Substitutions in a nanobody designed against an actinomycete transcriptional regulator

The target is a transcriptional regulator from Actinomycetes, and the sequence used may represent a single domain of it. The site considered here is a largely helical surface with adjoining loops.

Target sequence: MAETTTVPAPVADRLLDGLASSIGERGYRDTTVADVVRHARTSKRTFYQQFAGKDECLIELLRRNNADLIAAIAAAVDPDADWQAQIRQAVDAYIEHIDSRAAITLCWIREAPALGAVARPLHRQVMAELTELLVTLTGSAGFRRAGLAPVTPPLALILLGGLRELTALFVEDGRDVQGLAEPAVTAATALVGAR

The binder is a 120-residue nanobody (VHH), whose framework supports three complementarity-determining loops, CDR1 to CDR3.

Starting nanobody sequence: DVQLVESGGGLVQPGGSLRLSCAASGDISSIFLIGWYRQAPGKQRELVATILRSGSIYYADSVKGRFTISRDNAKNTVYLQMNSLRPEDTAVYYCNAFVIRGPAGYVRYWGQGTLVTVSS

Modelled complex:
């Protein structure tokens, strides 16, 4: 897409929603194009007009999901709040995001890596954006008045990696993702504050 | 600094359309994301739509399928095409930029707001 974007086709969005529904019902691996179009209330012909296959549909669904996550975290964090409150705000936004999207989140963590070259550009983009967000958020007024420098990109990656693994384990075990809050806040506070 | 100027608001009947514009100027290379918030009378300001620097797009559920955000980098302008407008879309619409300030921080810039009224 060039610097000016066009209006997305409504049928493409319906297909992304259909894929999301099927992932929630049976998981990505067991989802077929027939399942996607059933949930989207359209046809396989329409699907193949929009996507080459379910993997390409998944990439666009995950791109949308990551943009939603970044926007939610950025909107939730008050840069003038105390740094511990900002960590809580970010974690709460993350948990709220995954609470309604647990299956898609698990798919991002466990299934997308198996797609290899198809998913590699998206993975690079998402990790760079999330890393930049964390570095940026930890440089706010609340962190500066506490004498804290922004996290480095390697430390941001360590925090993101730990959180994604813990999230995957909770979702795989059928545990309430609200239980992620205290471990995530504790770990983020310790990692950011120890510097 | 970044300056944001909104335009395009007005009175429209239910089911109608409007296009809002947000012209950005100043140190715009540091904008990480830019988008639209709205505030209805007596309500808190809510996020409507954003575009990340990468081009990735977010929409609030209440506007998905009806609103389209787009960006013209040659004009440094972000647009919000609002279709199928409803009375509950009545609000002051604000452009907002999340701007990275060097290695240590960020700032949000707000436009002045543009009023959208949806009424028969």
């Amino acid at each position: 897409m060039a610097e000016t974007t066009t209006v997305p086709a409504p049928v493409a969005d319906r297909l992304l929603d259909g894929l999301a529904s099927s992932i929630g019902e049976r998981g990505y691996r067991d989802t077929t194009v027939a399942d996607v179009v059933r949930h989207a209330r359209t046809s396989k012909r329409t699907f193949y007009q929009q996507f080459a296959g379910k993997d390409e549909c998944l990439i666009e669904l995950l791109r949308r999901n990551n943009a939603d996550l970044i926007a939610a975290i950025a909107a939730a964090v008050d840069p003038d709040a105390d740094w511990q409150a900002q960590i809580r705000q970010a974690v709460d936004a993350y948990i709220e995001h995954i609470d309604s999207r647990a299956a898609i989140t698990l798919c991002w963590i466990r299934e997308a890596p198996a797609l290899g070259a198809v998913a590699r550009p998206l993975h690079r983009q998402v990790m760079a954006e999330l890393t930049e967000l964390l570095v940026t958020l930890t440089g706010s007024a609340g962190f500066r008045r506490a004498g804290l420098a922004p996290v480095t990109p390697p430390l941001a990656l360590i925090l993101l990696g730990g959180l994604r693994e813990l999230t995957a384990l909770f979702v795989e075990d059928g545990r309430d993702v609200q239980g992620l809050a205290e471990p995530a806040v504790t770990a983020a506070t310790a990692l950011v504050g120890a510097r | 600094d970044v300056q944001l100027v909104e335009s395009g608001g007005g009175l429209v009947q239910p089911g109608g359309s409007l296009r809002l514009s947000c012209a950005a100027s100043g140190d715009i290379s540091s904008i990480f994301l830019i988008g639209w918030y709205r505030q209805a009378p007596g309500k808190q300001r809510e996020l409507v739509a954003t575009i990340l620097r990468s081009g990735s797009i977010y929409y609030a559920d209440s506007v998905k399928g009806r609103f389209t955000i787009s960006r013209d980098n040659a004009k440094n302008t972000v647009y919000l095409q609002m279709n199928s407008l409803r009375p509950e879309d009545t609000a002051v619409y604000y452009c907002n930029a999340f701007v990275i300030r060097g290695p240590a921080g960020y700032v949000r810039y707000w436009g002045q707001g543009t009023l959208v009224t949806v009424s028969s």

Residues are numbered sequentially along each chain, not by an antibody scheme. All structures and binding outcomes are computational predictions, and none comes from an experiment. Each round modifies the baseline, meaning the best design so far. The first baseline is the starting nanobody, which the model cannot place reliably on the target.

Round 1 changes serine 54 to arginine in CDR2 and glycine 105 to glutamine in CDR3. The pair is predicted to weaken the interaction with the target. Both substitutions put a long polar side chain in place of a small residue, but without a dependable pose before or after, no contact explains the decline. Neither is kept.

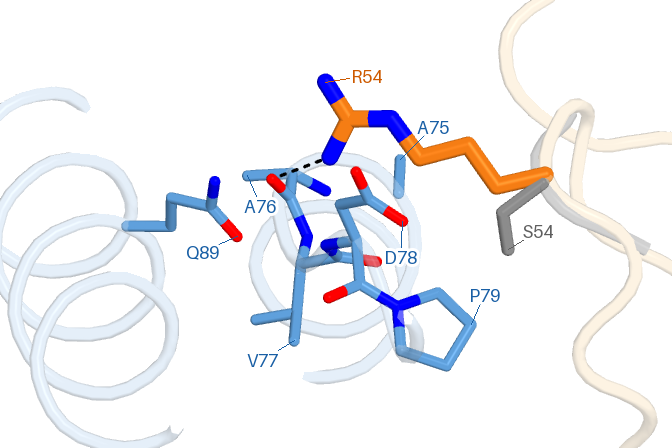
Serine 54 to arginine, with the old binder laid onto the new pose, showing the old side chain in gray, the new one in orange and target residues Ala75 to Pro79 and Gln89 in blue. Here and below, any dashes link polar atoms that lie close in one sampled model; a bond that most other predictions lack is treated as absent in the text.

Round 2 changes arginine 53 to asparagine in CDR2. Our model suggests that this hinders recognition of the target. Asparagine is shorter and lacks the positive charge, either of which could matter, although the binding geometry remains unresolved. The arginine stays.

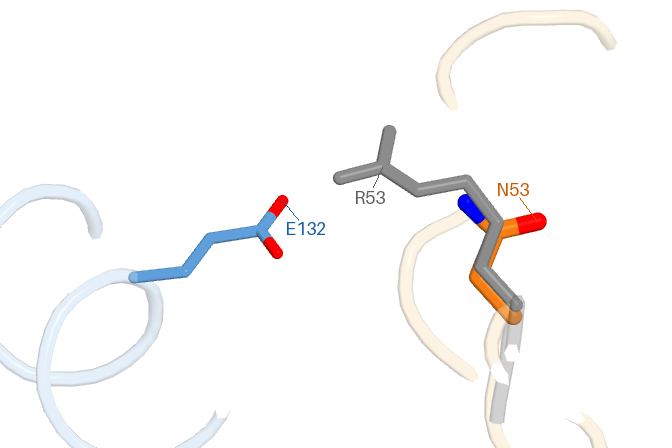
Arginine 53 to asparagine, shown with target Glu132.

Round 3 combines tyrosine 58 to arginine in CDR2 with tyrosine 106 to phenylalanine in CDR3. Relative to the baseline, the combination lowers predicted affinity. One substitution trades a ring for a charge and the other removes a hydroxyl group. Their effects cannot be separated, the placement is still uncertain, and both are discarded.

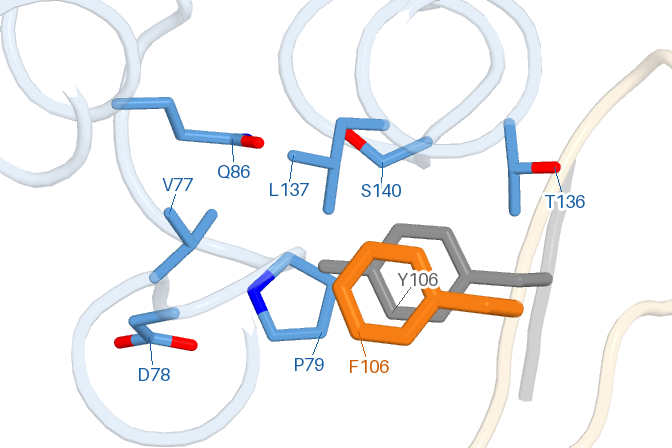
Tyrosine 106 to phenylalanine, among target residues including Val77, Pro79, Gln86 and Leu137.

Round 4 changes leucine 33 to tyrosine in CDR1 and tyrosine 58 to tryptophan. Together they weaken the modelled interaction. Large aromatic side chains can bury more surface, but these do not settle the nanobody into a defined position, and the baseline is unchanged.

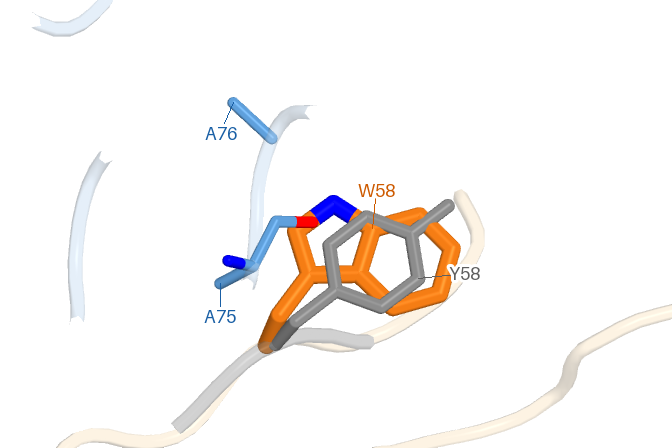
Tyrosine 58 to tryptophan near target Ala75 and Ala76, with the old binder laid onto the new pose.

Round 5 pairs tyrosine 58 to tryptophan with phenylalanine 98 to threonine in CDR3. The model suggests that this pair impairs recognition. There are no trustworthy contacts to interpret. Both designs containing Trp58 fall below the baseline, but each carries a second substitution, so the tryptophan alone cannot be blamed. The pair is dropped.

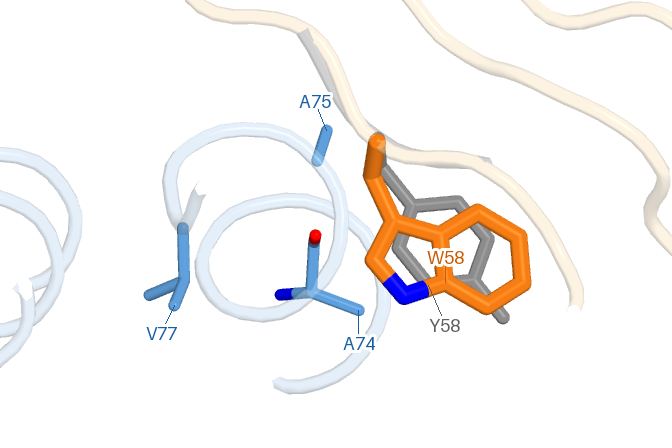
Tyrosine 58 to tryptophan near target Ala74, Ala75 and Val77, with the old binder superimposed on the new pose.

Round 6 changes serine 54 to asparagine and tyrosine 106 to valine. Compared with the baseline, computed affinity falls. CDR2 gains a somewhat larger polar group while CDR3 loses an aromatic ring, but the complex is too poorly defined to show which matters. Neither is carried forward.

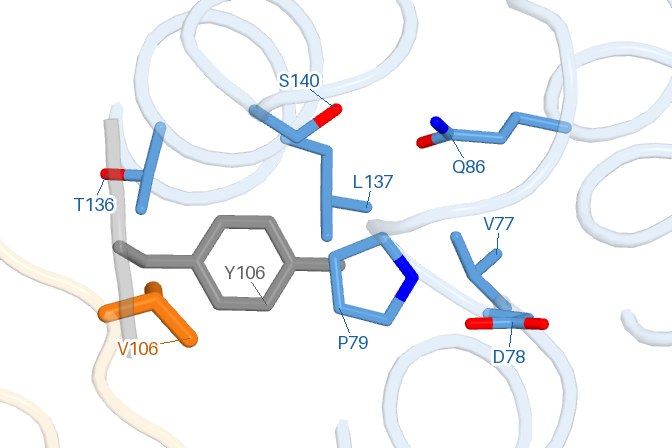
Tyrosine 106 to valine, with target residues including Val77, Asp78, Pro79 and Gln86.

Round 7 tests tyrosine 106 to valine alone. The substitution is predicted to weaken the interaction. The pose remains uncertain, but the loss can now be assigned to one position. A short, branched side chain appears to be a poor replacement for the reach and broad surface of tyrosine, and the starting sequence remains the baseline.

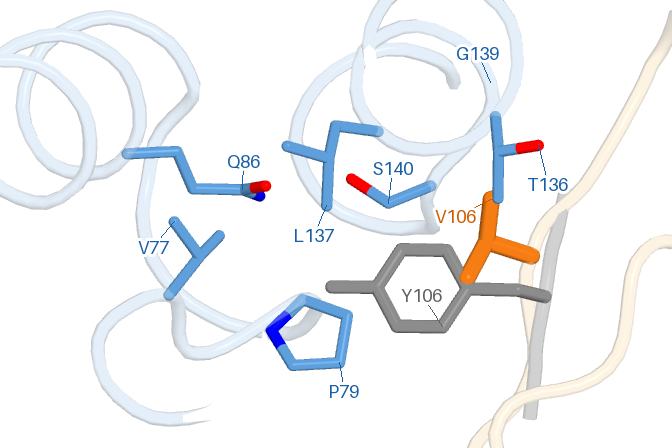
Tyrosine 106 to valine, with target residues including Val77, Gln86, Thr136, Leu137 and Ser140.

Round 8 changes glycine 102 to arginine and arginine 108 to histidine, both in CDR3. Our model suggests that they greatly enhance recognition of the target. The nanobody now adopts a well-defined pose, in which His108 forms a hydrogen bond to the backbone of target Ala74. Arg102 makes no persistent contact with the target.

Histidine may fit this spot better than arginine, while replacing a flexible glycine may restrict the loop to a useful shape. Because the substitutions arrive together, neither can take sole credit. Both enter the baseline.

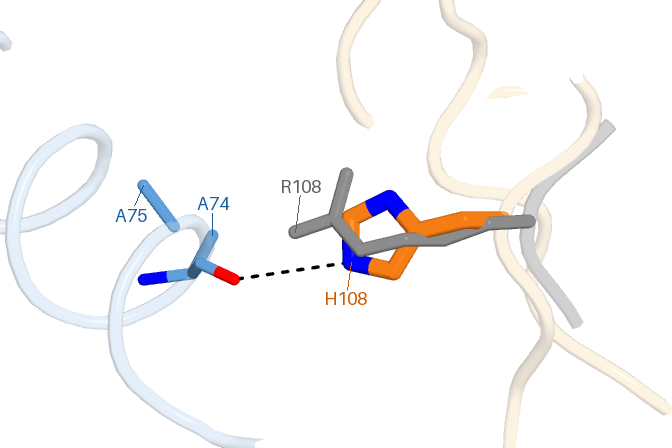
Arginine 108 to histidine, beside target Ala74 and Ala75.

Round 9 changes arginine 101 to leucine in the nanobody's CDR3. Against the new baseline, this raises predicted affinity. Neither side chain engages the target consistently, so direct contacts do not account for the gain. An effect on loop shape, or the removal of a positive charge next to the nanobody's own Arg102, is possible. Leu101 is retained.

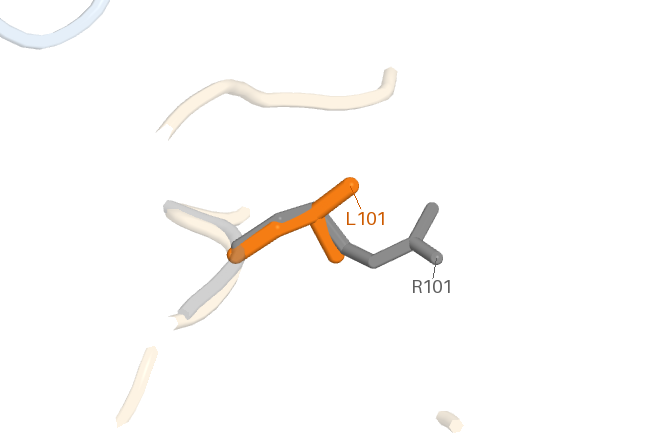
Arginine 101 to leucine, with no target residue near enough to be drawn.

Round 10 changes phenylalanine 32 to leucine in CDR1 and tyrosine 58 to lysine. The pair sharply weakens the predicted interaction. Phe32 rests against target Ile70 and Glu132, whereas the smaller leucine has no lasting contact. Lys58 still lies against target Asp68 and Ala71, as the tyrosine does, but brings its positive charge close to target Arg101.

Contacts also change elsewhere. Framework Leu47 separates from target Ala71 and Ala75, and Phe98 from target Leu137. In CDR3, Ile100 gains packing against target Thr136, Gly105 forms a backbone hydrogen bond with that same residue, and Tyr106 meets target Val77. Lost packing and charge repulsion plausibly outweigh these gains, though the share of each substitution is unknown. Both are rejected.

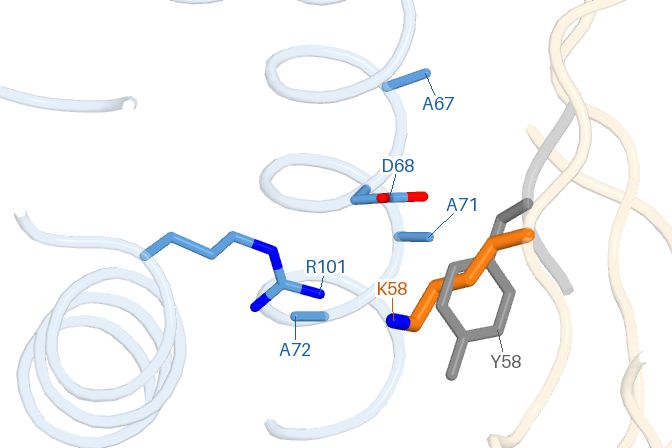
Tyrosine 58 to lysine, with target Ala67, Asp68, Ala71, Ala72 and Arg101.

Round 11 changes serine 56 to glycine in CDR2 and glycine 105 to serine. The model indicates that they severely hinder recognition. Ser56 lightly brushes target Arg63, Ala67 and Gln125, and glycine keeps only the faint contact with Ala67. Gly105 grazes target Thr136, Gly139, Ser140 and Arg144, while serine at this position forms hydrogen bonds to Arg144 and the backbone of Gly139. The neighboring Tyr106, however, loses its hydrogen bond to the backbone of target Val77, which may reflect a disturbed CDR3. The baseline stands.

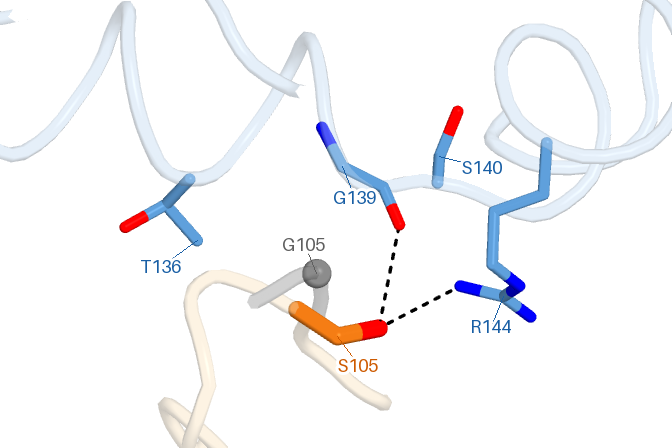
Glycine 105 to serine, with target Thr136, Gly139, Ser140 and Arg144.

Round 12 changes serine 54 to tyrosine. Expected affinity drops below the baseline. The serine forms a hydrogen bond to target Glu129, whereas the tyrosine only leans against that residue. A carboxylate is probably better served by a small, well-placed hydrogen bond donor than by an aromatic ring that carries its hydroxyl much farther out. Ser54 is kept.

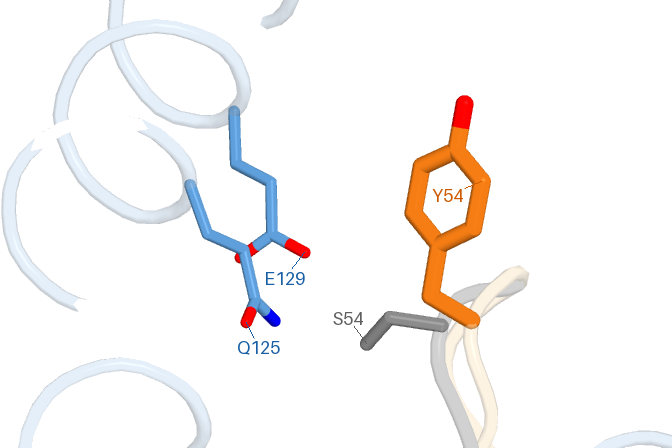
Serine 54 to tyrosine, beside target Gln125 and Glu129.

Round 13 tests glycine 105 to serine alone. It is predicted to weaken the interaction greatly. As in round 11, the light contacts of glycine give way to hydrogen bonds with target Arg144 and the backbone of target Gly139, so the contacts themselves do not explain the loss. Glycine may permit a backbone conformation or a close approach that a side chain disfavors.

This substitution is thus sufficient for a large decline without any change at position 56, and it shows that added hydrogen bonds need not improve a design. Gly105 stays.

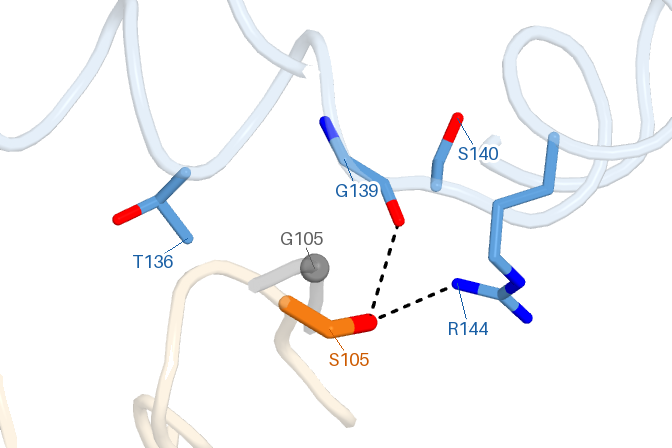
Glycine 105 to serine as a single substitution, with target Thr136, Gly139, Ser140 and Arg144.

Round 14 changes arginine 53 to threonine. Our model suggests that this strongly hinders recognition. Arg53 forms a salt bridge with target Glu132, while the short, neutral threonine finds no stable partner. The nanobody also shifts on the target, and its Leu47 loses contact with target Ala75. Taken with the asparagine of round 2, this suggests that a long, positively charged side chain helps anchor CDR2. The arginine is retained.

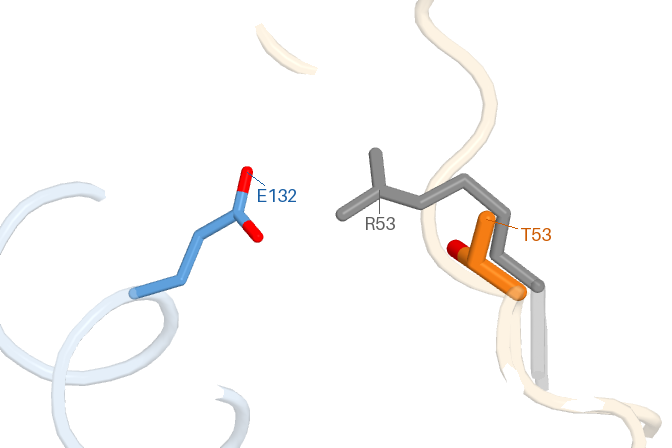
Arginine 53 to threonine, shown with target Glu132.

Round 15 changes serine 54 to aspartate and glycine 105 to lysine. Predicted affinity falls far below the baseline. In the baseline, Ser54 bonds to target Glu129 and Gly105 sits near target Arg144, but the variant can no longer be positioned reliably. Each substitution would bring like charges together in the old pose, and lysine also adds bulk where even serine is poorly tolerated. Either could be responsible, and neither is kept.

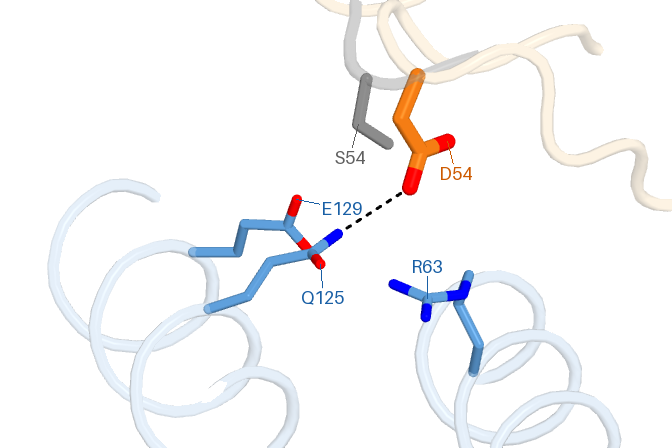
Serine 54 to aspartate, with target Arg63, Gln125 and Glu129.

Round 16 changes alanine 104 to proline and histidine 108 to lysine, both in CDR3. The pair strengthens the modelled interaction. Ala104 only skims target Gly139, Arg144 and Pro150, whereas proline packs against the nonpolar Val135 and Pro150 and may also stiffen the loop. His108 has only marginal contact with target Ala74 in this baseline. Lysine forms hydrogen bonds to the backbone of target Ala74, Ala75 and Val77, where a helix ends and exposed carbonyl groups should suit its positively charged amino group.

Elsewhere, nanobody Leu33, Ile100 and Tyr106 gain packing against target Ala74, Thr136 and Val77, respectively. Phe98 parts from target Thr136 and Leu137, and Tyr106 loses its hydrogen bond to the Val77 backbone. The two substitutions are not tested separately, so the gain belongs to the pair, and both are kept.

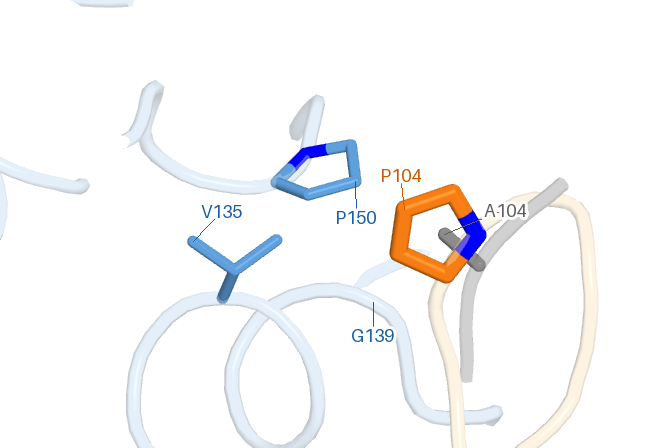
Alanine 104 to proline, with target Val135, Gly139 and Pro150.

The design from round 16 is the best overall, with a confidently modelled interface and far better predicted binding than the start. Its net changes all lie in CDR3: arginine 101 to leucine, glycine 102 to arginine, alanine 104 to proline and arginine 108 to lysine.

Final nanobody sequence: DVQLVESGGGLVQPGGSLRLSCAASGDISSIFLIGWYRQAPGKQRELVATILRSGSIYYADSVKGRFTISRDNAKNTVYLQMNSLRPEDTAVYYCNAFVILRPPGYVKYWGQGTLVTVSS

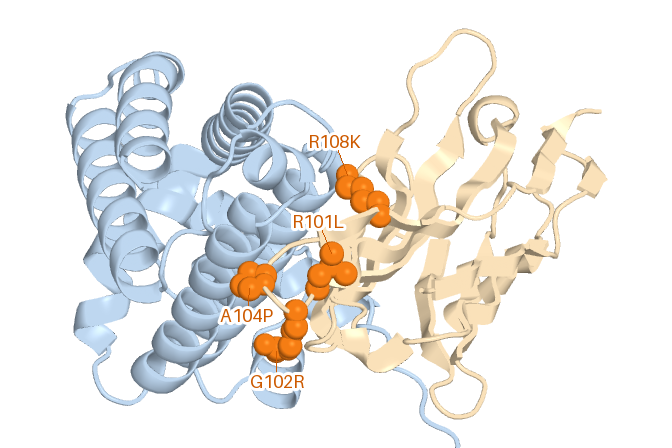
The whole final complex, with the target in pale blue, the nanobody in pale orange and side chains that differ from the start as orange spheres.

The predictions favor a binder that covers the target's alanine-rich helix with aromatic and aliphatic side chains. Nanobody Phe32 and Leu52 meet target Ile70, Leu47 and Tyr58 meet Ala71, Leu33 and Phe98 meet Ala74, and framework Tyr37 meets Ala75. CDR3 extends this surface with Ile100 on target Thr136 and Pro104 on target Val135 and Pro150. Position 106 appears to need a large ring, and its tyrosine lies among target Val77, Pro79, Thr136, Leu137 and Ser140 while forming a hydrogen bond to Gln86.

Around this packing, the model favors a long cation at binder position 53 for target Glu132, a small hydrogen bond donor at 54 for target Glu129, and glycine at 105. In combination with Pro104, it also favors lysine at 108 against the end of the helix, and it prefers leucine to arginine at 101 despite the lack of steady contact. The predictions argue against shortening Arg53 or Tyr106, placing bulk at 54 or adding a side chain at 105. Less directly, since the evidence comes from paired substitutions, they argue against shrinking Phe32 and against bringing like charges near target Arg101, Glu129 or Arg144.